The target is a NIPSNAP family protein from a Chloroflexota bacterium.

Target sequence: MIYEMRVYICAPGRIAALHNRFRTTTTRKFREHGVKVIGYWTDKYGESNRLTYIVQWKDEAERTAKWGAFGSDPEWLAARAASEAPENGGPIVANVINTLMTPTDYSELQ

Starting minibinder sequence: NPGMTPEGRQRERNRESARELRGLVRRLAELYAELEEARGAGDRERARATARAIERVLARWDYLMSLVL

In silico complex, binder last:
Amino acid sequence: MIYEMRVYICAPGRIAALHNRFRTTTTRKFREHGVKVIGYWTDKYGESNRLTYIVQWKDEAERTAKWGAFGSDPEWLAARAASEAPENGGPIVANVINTLMTPTDYSELQ
Amino acid sequence: NPGMTPEGRQRERNRESARELRGLVRRLAELYAELEEARGAGDRERARATARAIERVLARWDYLMSLVL
């Protein structure tokens, strides 16, 4: 397996809007497209404006196909655009740190 | 189009992005299959050329995904 760690860094004051979008839309669309998230985390100590999640992929071909299907989903695109419209507070995510990872031989997740 | 609403322009941009993403995914699927075949045949030159092609298509795919993830 390969693992993808995504760290969303929100614009000032926008972390609650990010959580709301994940609760109402993003996690459902991930399930619909077969995007297998092994967990979602916020910092217990550290930065208050971050969301971290890790996706499990069989290989890079699955990753590009399923992310592509998610990223071209008209319901997702409409929901994302609405969540960042000026009347809803503007942009939510300022930056994404994306790291594609391979398990070590001593990891319990392989 | 002067008669199209902001919502209409956004929907059109989304359709264009979605169409390009689907094309990139199709191309990547072809290239991944080519890479597997080249590696299975021991064709190192073709495998390296295919990997470079994947990198180029992935760069565009990554950019488009950054706009929607």

All structures and binding effects described here are predicted by computation; none is measured in the laboratory.

The binder bearing L69M is predicted to stick to the target better than the starting design. The leucine, in the binder's C-terminal loop, lies against target R6, W67 and F70. Methionine keeps the aromatic contacts and adds a backbone hydrogen bond to target R80, while binder L21 gains contact with target G68. The flexible side chain may help the terminus settle. This design becomes the template, the best design so far, on which further substitutions are made.

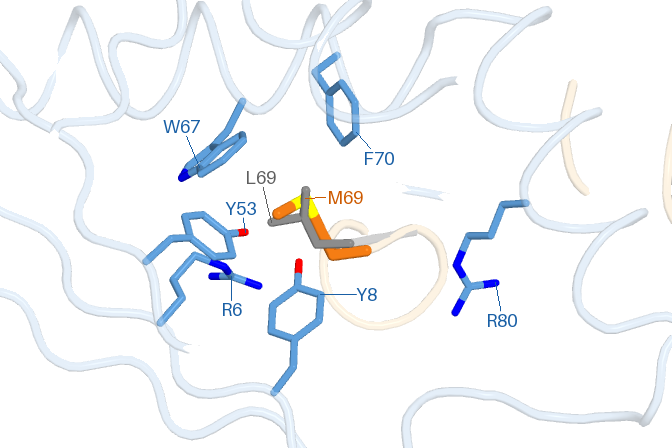
L69M beside target R6, W67, F70 and R80, with the old side chain gray, the new one orange and target residues blue. These views use one predicted model apiece and draw its polar contacts as dashes; some don't hold up in repeat predictions, and the text doesn't count them.

The L21I/Y32S/L58K/W61F substitutions boost predicted affinity for the target. Binder K58 forms a salt bridge with target E60, where leucine only grazed target T64. F61 stays against target T64 and W67, trading tryptophan's R63 contact and hydrogen bond to the T64 backbone for contact with G68. Binder I21 keeps leucine's partners, whereas S32 gives up tyrosine's packing against target E60 and A61. Elsewhere, binder Q10, N14 and D62 gain interactions with target A81, L77 and R63, respectively. No single substitution can be credited, and all four enter the template.

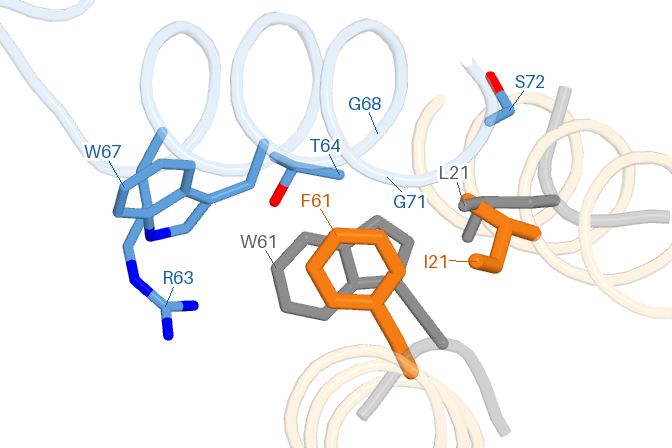
W61F and L21I with target R63, T64, W67, G68, G71 and S72.

Variant M69I, modelled against the target, shows essentially no change in affinity. Isoleucine meets target R6, W67 and F70, as methionine does in this template, although binder V68 loses its backbone hydrogen bond to target R80. The site appears to accept a branched hydrophobic residue of similar size. The template keeps M69.

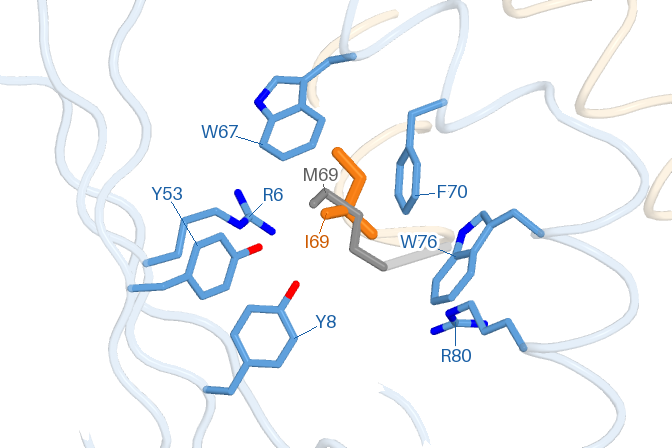
M69I with target R6, W67, F70 and R80.

The Q10G/L28S/F61Q/V68I variant looks, by prediction, like a far worse binder than the template. In the template, these positions touch target A81, T64, W67, G68, G71 and L77. The variant cannot be placed reliably on the target, so its contacts are unknown. Loss of nonpolar surface is a plausible cause, but the four effects cannot be separated, and none of the substitutions is kept.

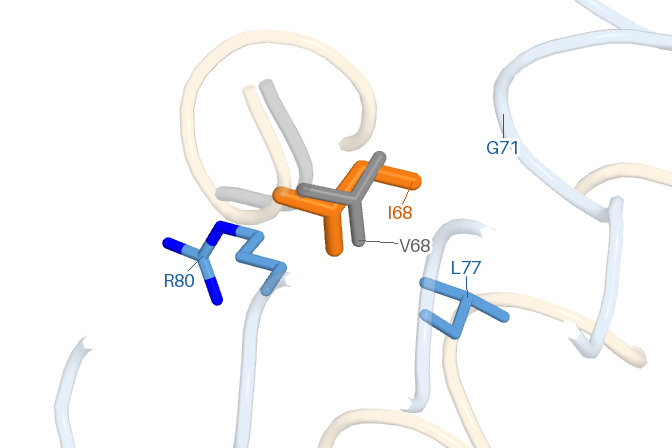
V68I with target G71, L77 and R80.

It seems that I21S/V25I/L28F/K58I, when placed in the template, is highly unfavorable to predicted binding. Binder S21 loses isoleucine's hold on target G68, G71 and S72, and I58 touches target E60 without being able to pair with its charge. Binder I25 stays on target T64, while F28 shifts from T64 to target E60 and A61. Binder Q10 and N14 also lose interactions. Several of these losses may contribute, and the design is discarded.

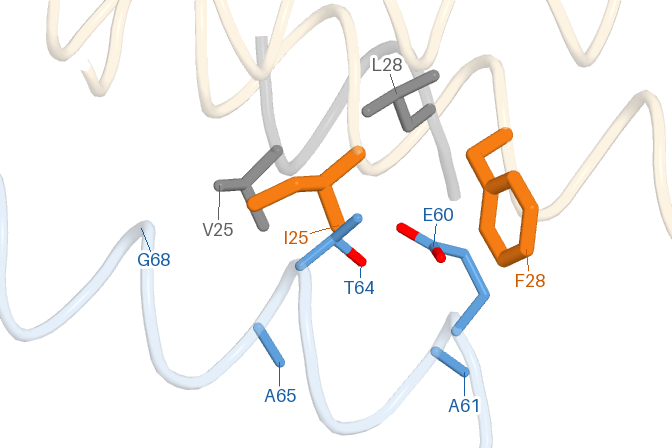
V25I and L28F with target E60, A61, T64, A65 and G68.

The binder bearing M69L is expected to hold the target about as well as the template, which stays unchanged. Leucine covers the same target residues, R6, W67 and F70, and its backbone bonds to R80, while binder M65 loses contact with target G71. Methionine's earlier advantage over leucine therefore seems to depend on the rest of the sequence.

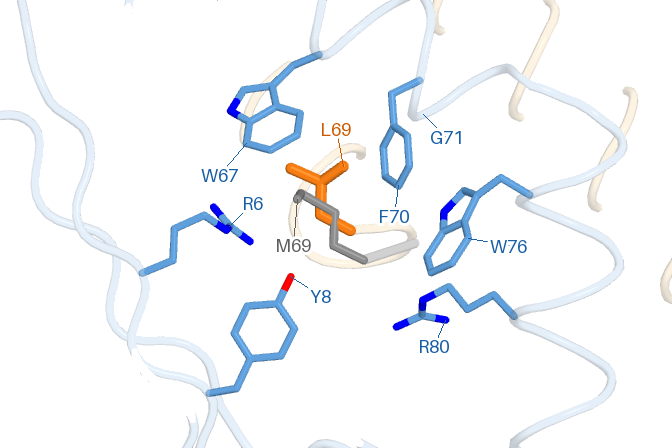
M69L with target R6, W67, F70, G71 and R80.

The L28E substitution spares computed affinity for the target. Like leucine, glutamate rests against target T64, and it adds a hydrogen bond to that residue. Threonine offers both a methyl and a hydroxyl group, which may explain why either partner is acceptable. The template retains L28.

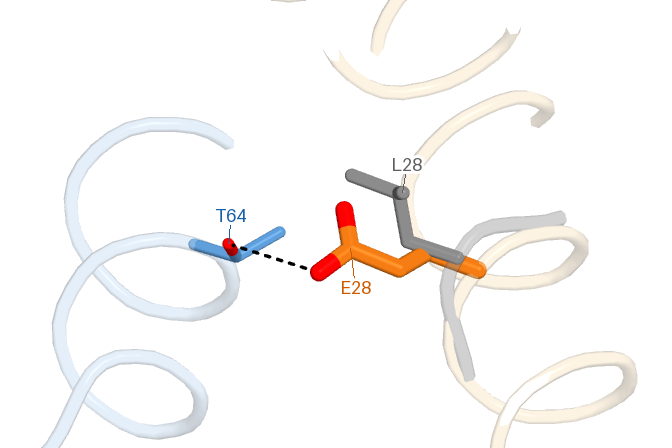
L28E with target T64.

Variant F61N, assessed against the target, shows a large loss in predicted affinity. The phenyl ring spans target T64, W67 and G68, whereas asparagine makes no lasting contact, and the salt bridge from binder D62 to target R63 also disappears. A short polar side chain probably cannot fill the space beside the target's tryptophan and glycine. F61 stays in the template.

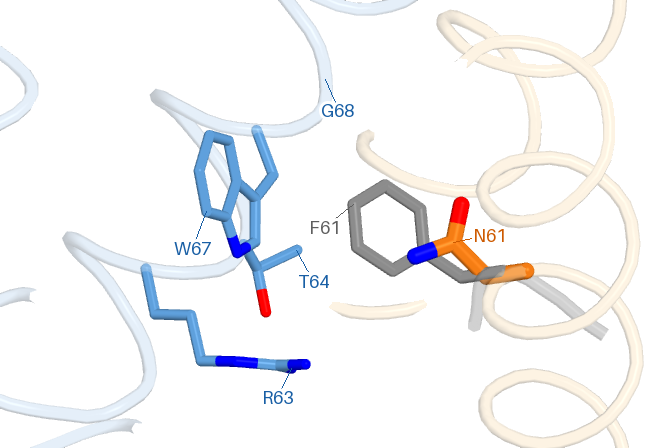
F61N with target R63, T64, W67 and G68.

The N14D/R19E/E55R/K58L variant is modelled as neither a better nor a worse binder than the template. Binder D14 still touches target L77 but loses asparagine's hydrogen bond to its backbone, and L58 forfeits the salt bridge to target E60. Binder positions 19 and 55 have no stable partner before or after. Contacts from binder Q10 to target A81 and binder I21 to target S72 also lapse. These interactions appear dispensable, unless the substitutions offset one another. The template is unchanged.

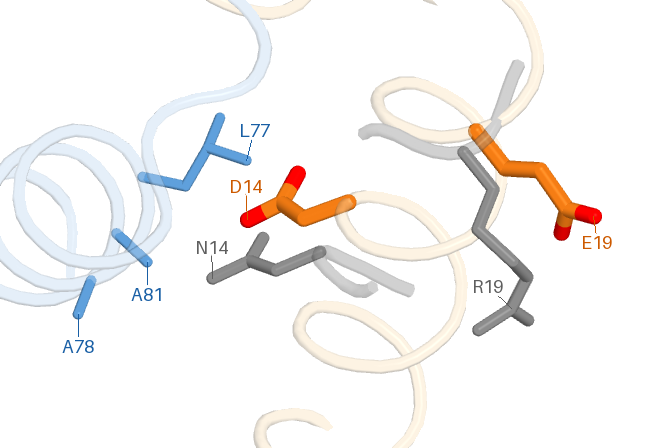
N14D and R19E with target L77, A78 and A81.

Placed in the template, R22Y appears strongly unfavorable to computed binding and is not kept. The binder's arginine only brushes target S72, and tyrosine finds no consistent partner on the target. The contacts do not explain an effect of this size.

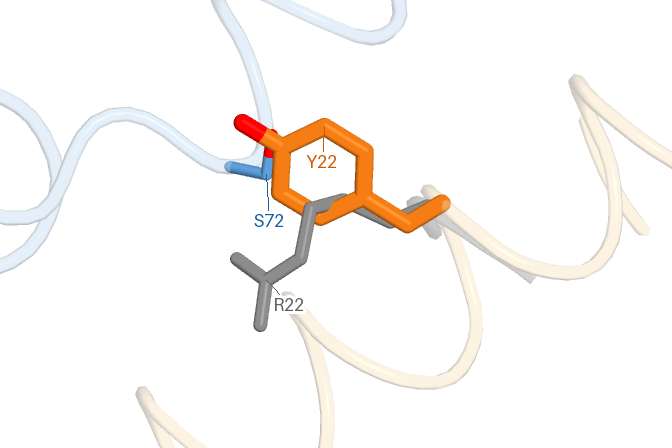
R22Y with target S72.

The binder bearing M69R is predicted to stick to the target far worse than the template. Arginine leaves methionine's site at target R6, W67 and F70, lying instead against target V93 and V96 with a backbone hydrogen bond to target R21. Neighboring binder V68 is rearranged, losing its hydrogen bond to target W76 and its contact with L77. A positive charge probably suits neither the nonpolar part of the site nor the nearby target R6. The template keeps methionine.

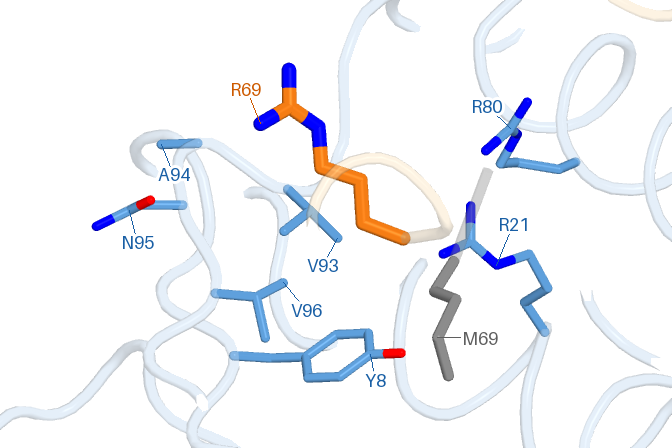
M69R with target R21, R80, V93 and V96.

The V68E substitution compromises predicted affinity for the target and is rejected. Valine nestles against target G71 and L77 while its backbone bonds to W76 and R80; of these interactions, glutamate retains only the W76 bond. Binder M65 and M69 also lose their packing against target G71 and R6, respectively. The longer, charged side chain seems a poor match for a close nonpolar contact.

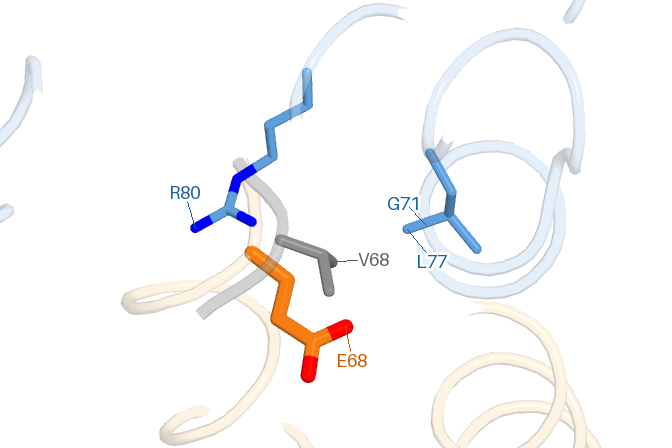
V68E with target G71, L77 and R80.

Variant L67N, evaluated against the target, gives no appreciable change in computed affinity. Both leucine and asparagine hydrogen-bond to target R80 through the backbone, which probably makes the side chain's polarity unimportant here. L67 remains in the template.

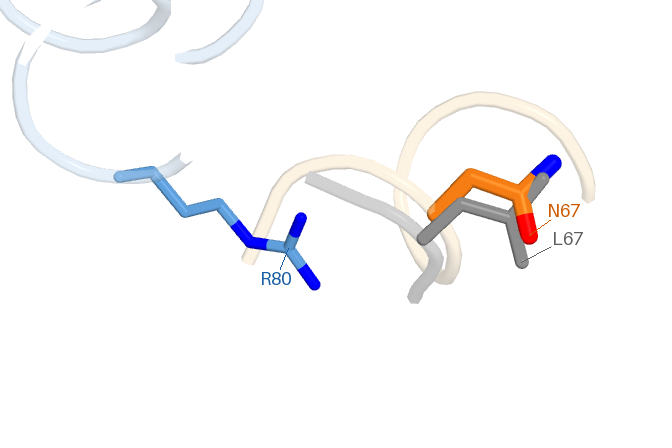
L67N with target R80.

The D62E variant looks, in the predictions, like a better binder than the template. Aspartate and glutamate both form a salt bridge with target R63, so the contacts alone do not account for the gain. The extra methylene group may let the carboxylate reach the arginine with less strain. This design becomes the template.

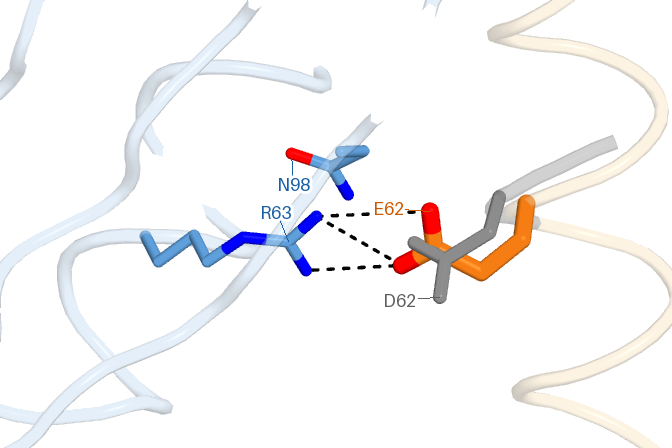
D62E with target R63 and N98.

It seems that V68M, when introduced into this template, is unfavorable to modelled binding. Methionine keeps the contact with target L77 and the backbone bond to W76, but loses valine's G71 contact and R80 bond. A new backbone bond from binder M69 to target R21 does not compensate. Taken with V68E, this suggests that compact shape matters here in addition to hydrophobicity. Valine is retained.

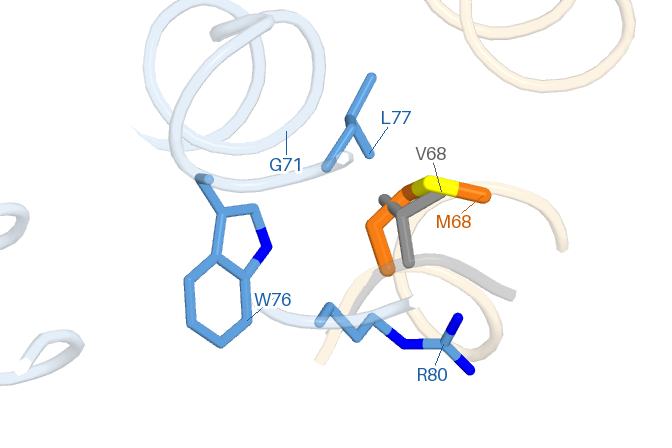
V68M with target G71, W76, L77 and R80.

The binder bearing Q10E/R22E/L67F/M69G is expected to bind the target far more weakly than the template. Binder E10 still touches target A81, E22 leans on target S72, and F67 preserves the backbone bond to target R80. Glycine removes methionine's packing against target R6, W67 and F70, and its backbone bonds to target R21 and T26. Binder V68 also changes partners, leaving target W76 and L77 for R6 and Y8. Losing the terminal side chain could explain this rearrangement, but binder position 22 is also sensitive, so the cause remains unresolved. The design is set aside.

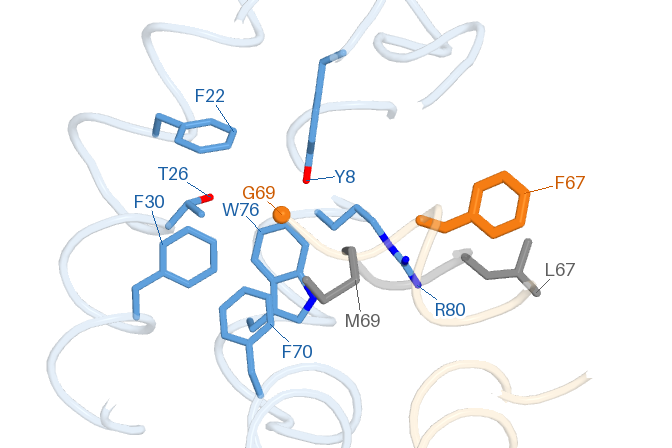
M69G and L67F, with the old binder laid onto the new pose, beside target Y8, T26, F70, W76 and R80.

The R22F substitution severely compromises predicted affinity for the target. Arginine's marginal contact with target S72 gives way to no persistent contact at all. As with tyrosine, the contacts leave the loss unexplained, and the template keeps R22.

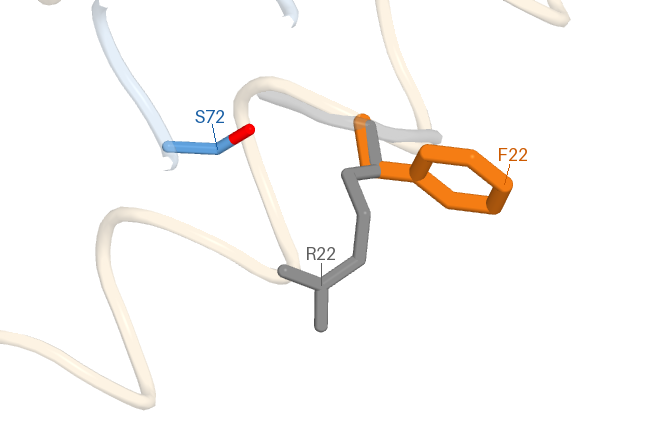
R22F with target S72.

Variant F61R, modelled against the target, shows a large loss in affinity and is not adopted. Phenylalanine sits against target T64, W67 and G68, but the arginine variant yields no dependable arrangement of the complex. Since a long charged residue and a short polar one both fare badly, the site probably needs a bulky nonpolar group.

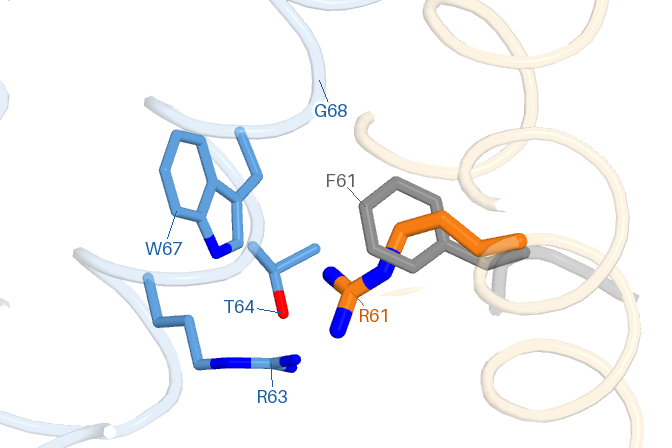
F61R, with the variant laid onto the earlier design's pose, beside target R63, T64, W67 and G68.

The best design overall carries L21I/Y32S/L58K/W61F/D62E/L69M. It is predicted to bind far better than the starting design, and its interface is modelled with confidence.

Final sequence: NPGMTPEGRQRERNRESAREIRGLVRRLAELSAELEEARGAGDRERARATARAIERVKARFEYLMSLVM

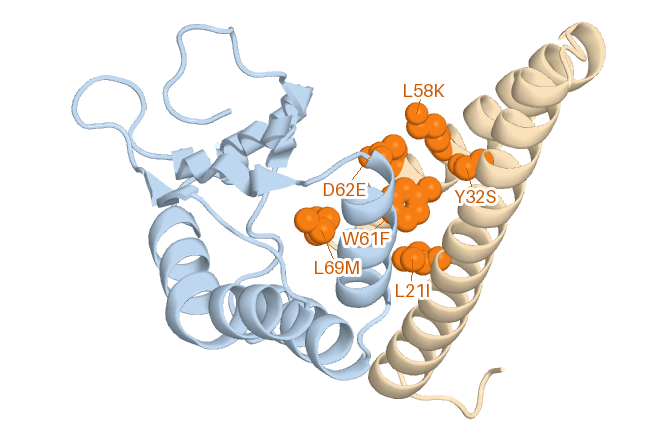
The whole final complex, with the target pale blue, the binder pale orange and the side chains that differ from the start as orange spheres.

For this target, the predictions favor a nonpolar ridge along the binder's second helix and C-terminus. Binder F61 covers target T64, W67 and G68, M65 continues across target W67 and G71, and a compact V68 fits against target G71 and L77 while its backbone bonds to W76 and R80. Binder position 69 suits methionine, leucine or isoleucine against target R6, W67 and F70. On the first helix, binder I21 contacts target G68 and S72, although its contribution is never isolated.

Beside this ridge, the predictions prefer glutamate to aspartate at binder position 62, opposite target R63, whereas the salt bridge from binder K58 to target E60 appears optional. Binder position 28 tolerates glutamate, and position 67 tolerates asparagine. The binder changes to avoid, by these predictions, are polar or charged residues at 61, longer side chains at 68, arginine and possibly glycine at 69, and aromatic replacements for R22, despite that residue's minimal contact with the target.